Interviewer: What surface does this nanobody cover on its target, a LAGLIDADG homing endonuclease domain-containing protein from Eubacteriales?

Designer: It lies across loops rich in serine and glycine, neighbouring strands, and an aromatic patch formed partly by a helix. The structures, and every verdict on whether binding rises, falls or holds, are computed rather than measured.

Interviewer: The target sequence is: MIIDTYQSGAVMRILQSGKIYRASPSISFKKEYAALIDMLDLHCECPIFGVVRGRKQNTGGRVSGAVRIRLNVPREYVKLTEYTDWADFLDNFKYTNPNDYSTIIVGSLDVKSSDHLRVVESLKHQRHLFQYKMPQAILEYIDPKWVVRYKVITNTREQEDRKEHRLNFFRW

The starting nanobody, numbered sequentially rather than by an antibody scheme, is: QLQLVESGGGLVQAGGSMRLSCAASGTLSNFILGWHRQAPGKQRELVAKIYKSSTDYDDSVKGRFTISRDNTKNTVYLQMNSLKVEDTAVYYCAAFSPFMNSLVYWGQGTQVTVSS

Computed backbone of the complex, before any changes:
């Protein structure tokens, strides 16, 4: 599977040295990433995100100074999420019970919201790639053997939007 | 490269209020935005974060601090009320993509000093 991931220059230097990259634990989103790790049965401290080449992509994290790393990853190392379901989970996380991410807290009560359960079910269950509208790739690590090429991003998001005019029909 | 610039720090008496601002050089709409702080000799810690309408706070600041954003100005704010001496730290603005997790953009920091 061909995946683009946007990483720091430090990550690219690790991979260039022939070392496997594993993301360090997040200080900002420990609980959110812990939920995703459990939902996907991941064996890592922090998930690594990428976009699937040839599919609809979220470009919101594409910024100047990032390194776009193109990977050829064996399918068995890739988990998928629907981008909008992960975004919706994050937006509602303030109500999520950290001990049971399948429930939300309303006042002092744990509630099984049908909308929240649907989002959690969507995140937990893997589908065929073509059943995703906007697939995200989730990796436990990056093996340097998977690196096909890289590019340092020197353009702003506005400059990239002009170059990628085929995405203008989404406006986001 | 996304650039973040904090402002609004300084000296304030205990019980006082202060508002920090963080101006970004680009669009913040898909970022999780946060304020972190680092007291002398301590590790940097999350104070508050905001993603779309969702906010979260460290327990030590709940009810006293408020994070907010103005998407038209590409700016995030931290309103700090009922300040305590233990709130003394360098405060850092951060922008982070939940989808590109190795990309954390930090501001340079602004000093907040709370005197008794």
């Amino acid at each position: 599977m061909i995946i683009d991931t946007y990483q720091s220059g430090a990550v690219m230097r690790i991979l260039q040295s022939g070392k496997i990259y594993r993301a360090s634990p997040s200080i900002s989103f420990k609980k959110e990433y812990a939920a995703l790790i459990d939902m996907l049965d991941l064996h890592c401290e922090c998930p690594i995100f990428g976009v699937v080449r040839g599919r609809k992509q979220n470009t919101g994290g594409r910024v100047s100074g990032a390194v776009r790393i193109r990977l050829n990853v064996p399918r068995e190392y890739v988990k998928l999420t629907e981008y909008t379901d992960w975004a919706d989970f994050l937006d509602n996380f303030k109500y999520t019970n950290p001990n049971d991410y399948s429930t939300i807290i309303v006042g002092s009560l744990d509630v099984k919201s049908s909308d929240h359960l649907r989002v959690v079910e969507s995140l937990k269950h893997q589908r065929h790639l073509f059943q995703y509208k906007m697939p995200q790739a989730i990796l436990e690590y990056i093996d340097p053997k998977w690196v096909v090429r890289y590019k340092v991003i020197t353009n702003t998001r506005e400059q990239e939007d002009r170059k990628e005019h085929r995405l203008n029909f989404f406006r986001w | 490269q996304l650039q973040l610039v904090e402002s609004g720090g300084g000296l304030v008496q205990a019980g006082g209020s202060m508002r920090l601002s963080c101006a970004a050089s680009g669009t913040l709409s898909n970022f999780i935005l946060g304020w972190h702080r680092q007291a002398p000799g301590k590790q940097r810690e999350l104070v508050a974060k905001i993603y779309k309408s969702s906010t979260d706070y460290d327990d030590s600041v709940k009810g006293r601090f408020t994070i907010s954003r103005d998407n038209t100005k590409n700016t995030v704010y931290l309103q700090m009320n009922s300040l305590k001496v233990e709130d003394t730290a360098v405060y850092y603005c951060a922008a982070f993509s939940p989808f590109m997790n190795s990309l954390v953009y930090w501001g340079q920091g602004t000093q907040v000093t709370v005197s008794s």

The first trial makes the binder substitutions S54->A + F99->L. What happens?

Designer: S54 in CDR2 grazes target L90, D91 and K94, while F99 in CDR3 rests against target Y83, W86 and A87. Predicted binding is weaker than for the starting design. No reliable pose emerges, so losing the aromatic ring is only a possible cause.

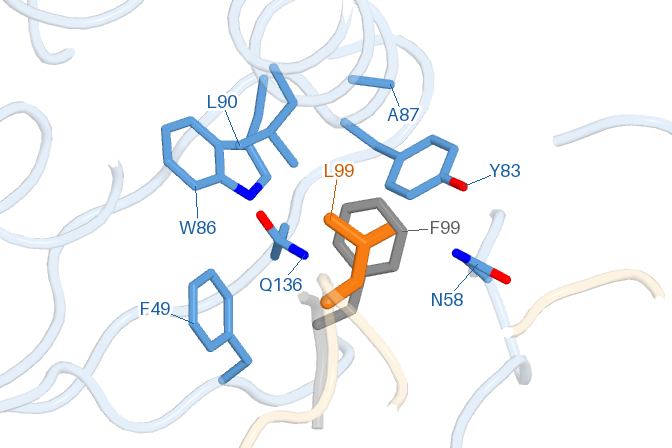
F99->L near target Y83, W86 and A87, with the old side chain gray, the new one orange and target residues blue. These views use one predicted model apiece and draw its polar contacts as dashes; the text counts only contacts that most of the models share.

Interviewer: What about I32->T + M100->Q?

Designer: I32 in CDR1 touches target F29, and M100 in CDR3 touches target Y6 and G61. Predicted affinity increases, making this the running best. T32 still meets F29, while Q100 hydrogen-bonds to target T5, Q7 and the backbones of Y6 and F49. An amide plausibly suits these polar groups better than methionine, though neither substitution is tested alone.

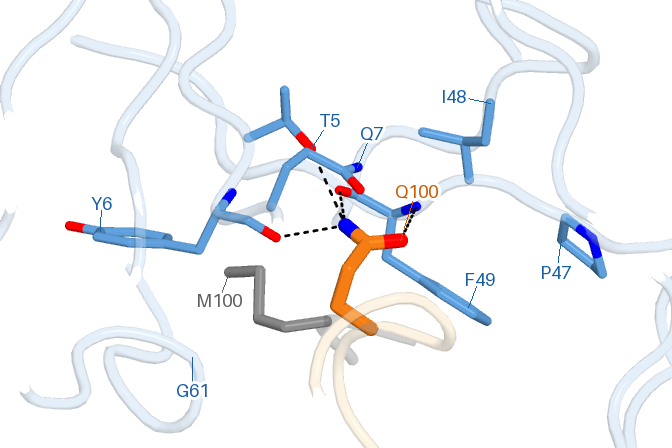
M100->Q beside target T5, Y6, Q7 and F49.

Interviewer: With both carried forward, how does L103->V fare?

Designer: L103 in CDR3 lies against target Y6, Q7, G61 and A66. The variant underperforms in silico. Valine meets Q7, V63 and A66, and binder Q100 loses several hydrogen bonds, suggesting that the shorter side chain changes how the loop sits.

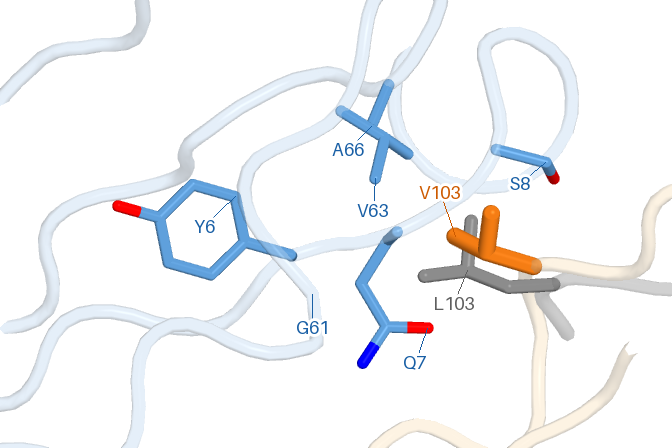
L103->V among target Y6, Q7, V63 and A66.

Interviewer: And L103->I + Y105->R?

Designer: L103 has those same contacts, and Y105 in CDR3 only brushes target V63 and S64. Predicted affinity decreases. Isoleucine keeps much of the packing and arginine bonds to the S64 backbone, but binder Q100 loses its bonds to target T5 and Q7. Branching near the backbone, shared by isoleucine and valine, may disturb the loop, although arginine could contribute.

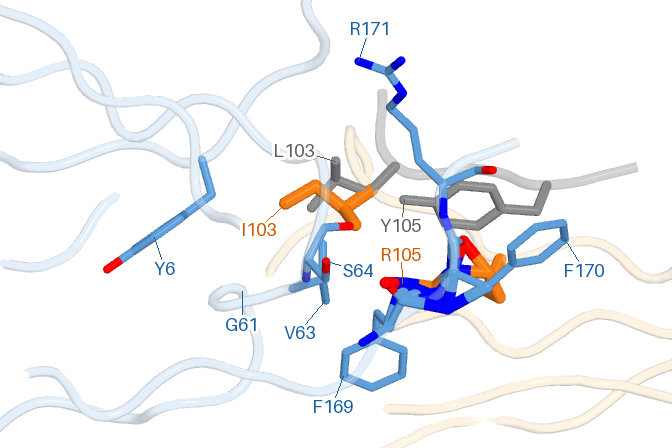
L103->I + Y105->R near target Y6, G61, V63 and S64.

Interviewer: What does N30->Y do?

Designer: N30 in CDR1 makes glancing contact with target G60. This design has weaker predicted binding than the running best. Tyrosine reaches target R157, but binder Q100 again loses its bonds to T5 and Q7, which may outweigh the added packing.

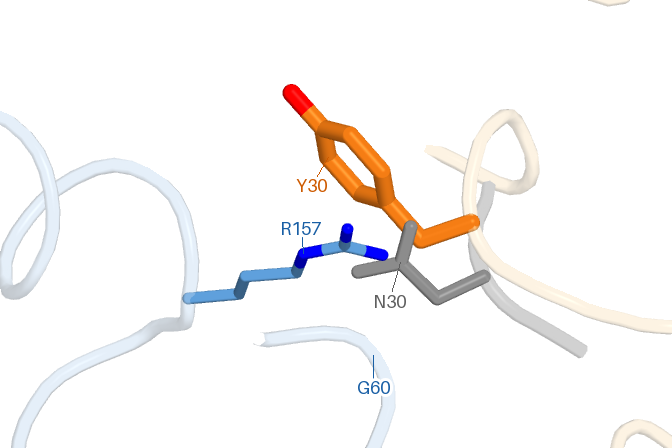
N30->Y with target G60 and R157.

Interviewer: How about F96->E?

Designer: F96 in CDR3 leans on target S28 in the running best. Predicted affinity increases greatly, and the substitution is kept. Glutamate hydrogen-bonds to target S26 and S28 and to the backbones of I27 and S28. This loop offers hydroxyls and backbone amides, which a carboxylate can pair with and a phenyl ring cannot, and that probably explains the gain.

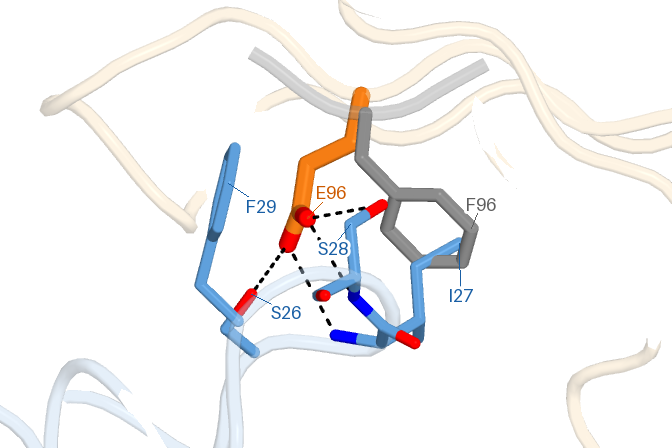
F96->E beside target S26, I27, S28 and F29.

Interviewer: With E96 in place, what comes of S97->D?

Designer: S97 in CDR3 skims target V63. The design underperforms the new running best in silico. Aspartate adds a hydrogen bond to the backbone of target G61, so the contacts alone do not explain this. Stripping water from another charge beside E96 may be costly.

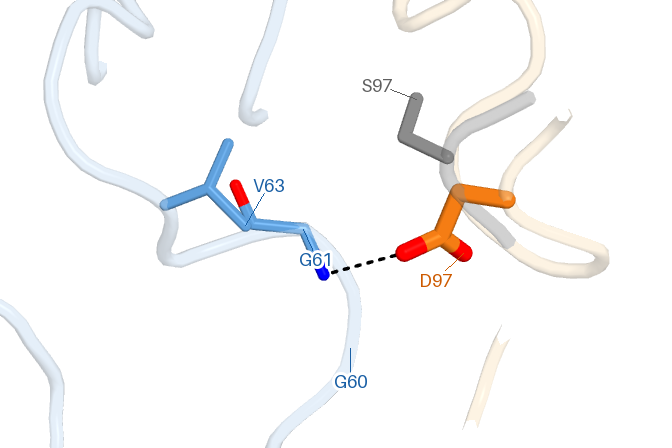
S97->D near target G60, G61 and V63.

Interviewer: What about T27->K + L103->H?

Designer: T27 in CDR1 has no lasting target contact, while L103 now sits against target S8 and A66. Predicted binding is much weaker. The pose shifts, lysine hardly reaches target V63, and histidine keeps S8 but loses A66. A polar ring may fit leucine's place poorly, though the two effects cannot be separated.

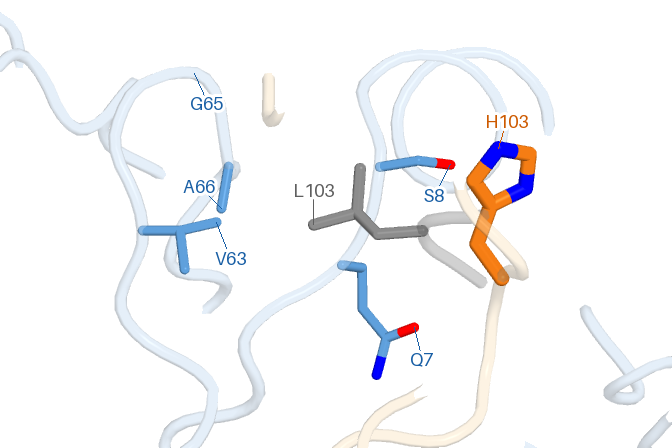
L103->H among target Q7, S8, V63 and A66.

Interviewer: And F99->A on its own?

Designer: F99 nestles among target F49, Y83, W86 and L90. Predicted affinity decreases. Alanine makes only faint contact with target F49 and N58, probably because a methyl group cannot fill the hydrophobic space that the ring occupies.

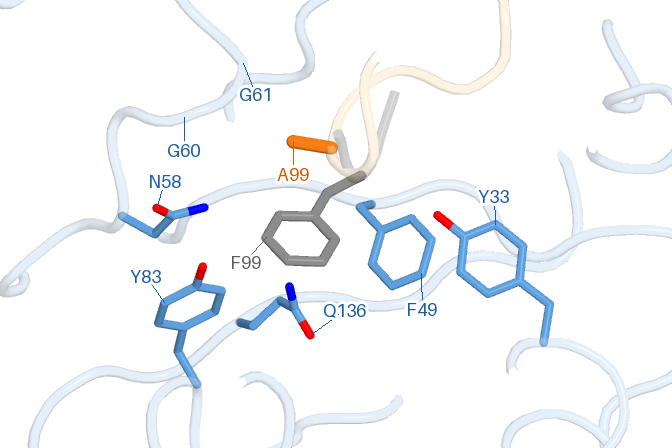
F99->A near target F49, N58 and Y83.

Interviewer: What happens with G26->W?

Designer: Binder G26 in CDR1 makes no consistent contact with the target. The variant underperforms by a wide margin in silico. Tryptophan makes none either, so contacts offer no explanation. Perhaps the loop needs a backbone shape that glycine adopts more easily.

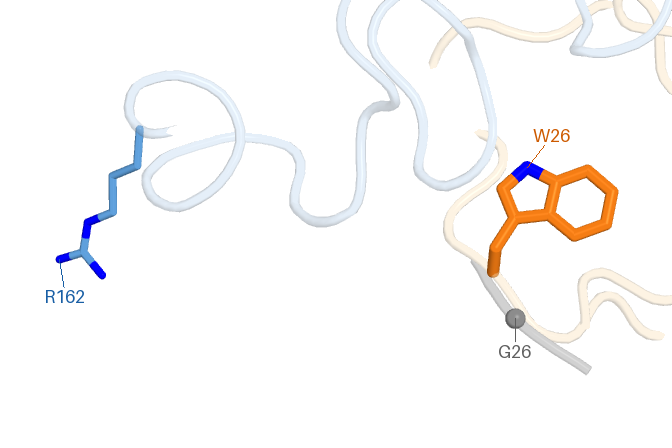
G26->W with target R162.

Interviewer: How does Q100->N + S102->I compare?

Designer: Q100 now bonds to the backbone of target Y6 and touches Y6 and G61. S102, also in CDR3, hydrogen-bonds to target Q7 and the S8 backbone. Predicted affinity decreases sharply. Asparagine holds Y6 but loses G61, and isoleucine touches Q7 without either of serine's bonds. Both the shorter reach and the missing hydroxyl could matter.

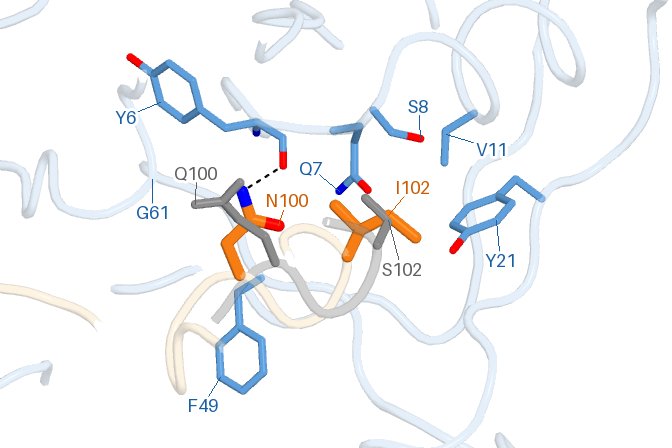
Q100->N + S102->I beside target Y6, Q7, S8 and G61.

Interviewer: What does S97->M give?

Designer: The serine has just its light touch on target V63. Predicted binding is essentially unchanged, so the running best keeps S97. Methionine lies against target G60, G61 and V63, and binder K52 gains a salt bridge with target D91. There seems to be room here, but extra contacts bring no clear benefit.

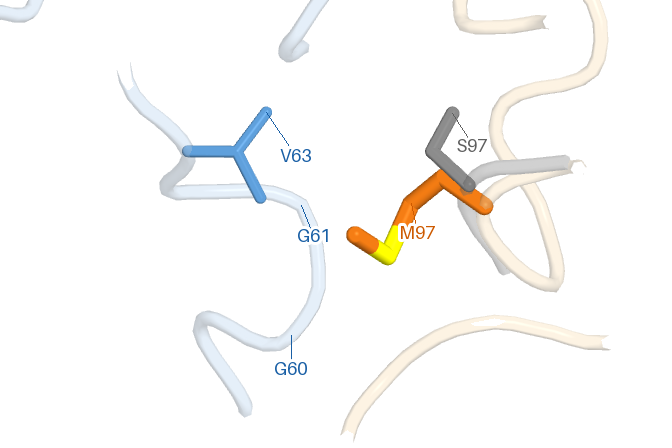
S97->M beside target G60, G61 and V63.

Interviewer: And E96->N?

Designer: E96 holds target S26, I27 and S28 through hydrogen bonds. With asparagine, predicted binding is weaker. It bonds to S28 and touches target F29, but the rest of the network disappears. Polarity alone appears insufficient, so glutamate's length, charge or both probably matter.

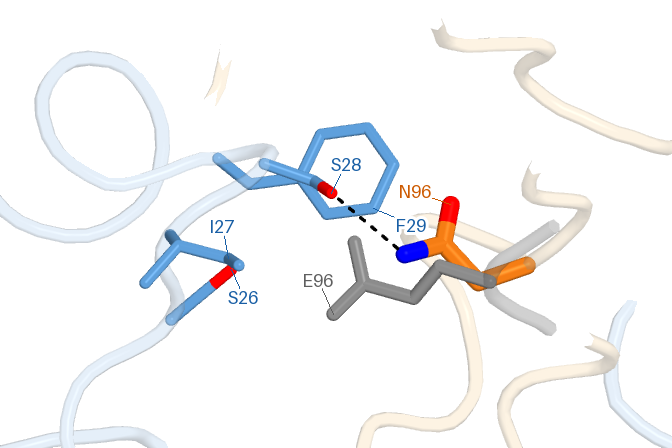
E96->N near target S26, I27, S28 and F29.

Interviewer: What about T32->R + S102->L?

Designer: T32 rests on target S28 and F29, and S102 bonds to target Q7 and S8. The pair heavily underperforms in silico. Arginine retains only F29, and leucine scarcely meets Q7. Losing serine's hydrogen bonds is again a plausible cause, though the bulky arginine may share the blame.

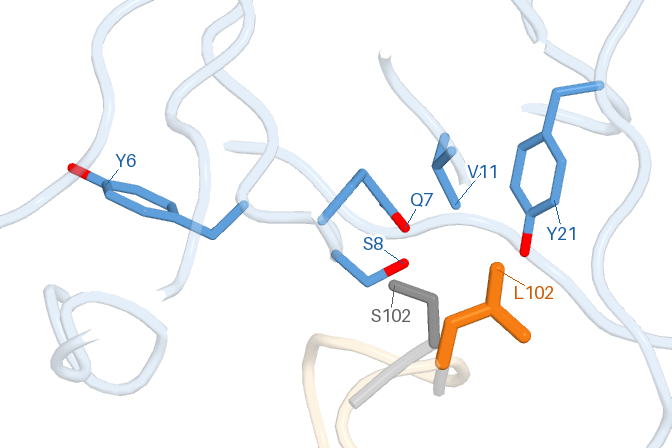
S102->L among target Y6, Q7 and S8.

Interviewer: How does Q100->W fare?

Designer: Q100 contacts target Y6 and G61, with its bond to the Y6 backbone. Predicted affinity decreases. Tryptophan spreads across a wider patch, including target T5, F49, V51 and N58, but lacks that bond. The pose shifts and binder E96 loses its bond to target S26, suggesting that the ring fits at the expense of polar contacts.

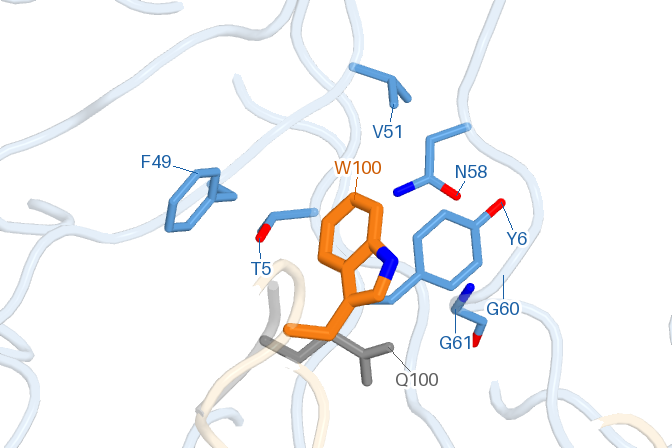
Q100->W among target T5, Y6, F49, V51 and N58.

Interviewer: And F99->I + S102->M?

Designer: F99 occupies the aromatic patch, while S102 bonds to target Q7 and S8. Predicted binding is far weaker. Isoleucine keeps only target Y83, and methionine touches target Y6 without replacing serine's bonds. Both losses resemble those of earlier trials, but their shares are unknown.

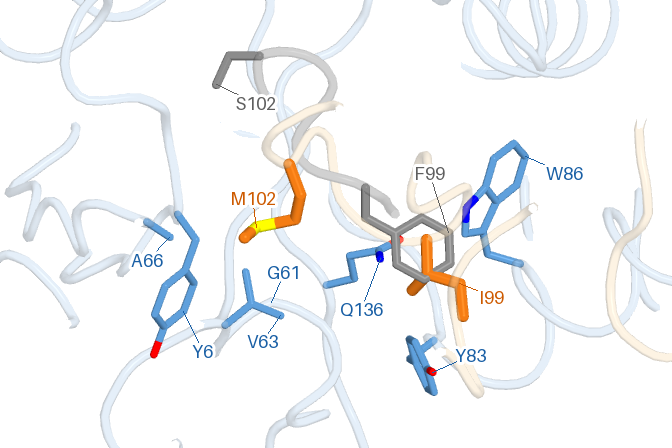
F99->I + S102->M near target Y6, Y83 and W86.

Interviewer: Which design is best overall?

Designer: The one carrying I32->T + F96->E + M100->Q, which far outperforms the start in silico and has a confidently predicted interface. Its sequence is: QLQLVESGGGLVQAGGSMRLSCAASGTLSNFTLGWHRQAPGKQRELVAKIYKSSTDYDDSVKGRFTISRDNTKNTVYLQMNSLKVEDTAVYYCAAESPFQNSLVYWGQGTQVTVSS

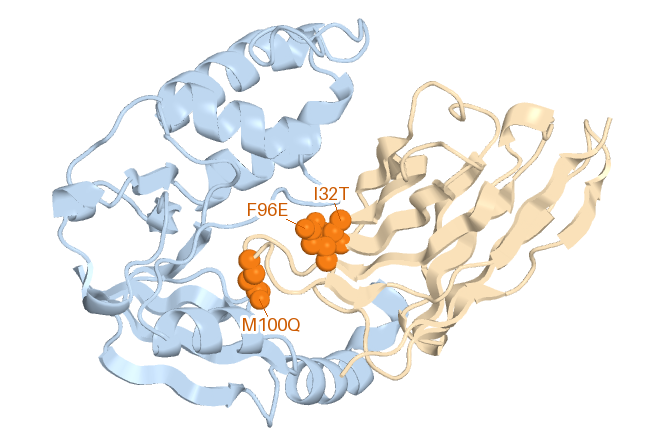
The final complex, with the target pale blue, the binder pale orange, and the side chains from I32->T + F96->E + M100->Q as orange spheres.

Interviewer: So what does this target want from a binder?

Designer: The predictions favor an interface carried mainly by CDR3, with polar groups matched to the target's hydroxyls and exposed backbone. The clearest preferences are glutamate at binder position 96, facing target S26 to S28, and phenylalanine at 99, against target F49, Y83, W86 and L90. Leucine is favored at 103. So are glutamine at 100 and serine at 102, bonding along target Y6 to S8, and threonine at 32, although the evidence for these comes mostly from paired substitutions.

The predictions argue against smaller aliphatic residues at 99, tryptophan at 100, large hydrophobic residues at 102, aspartate at 97, and bulky aromatics at 26 or 30. They favor preserving the hydrogen-bond network over adding packing that disrupts it.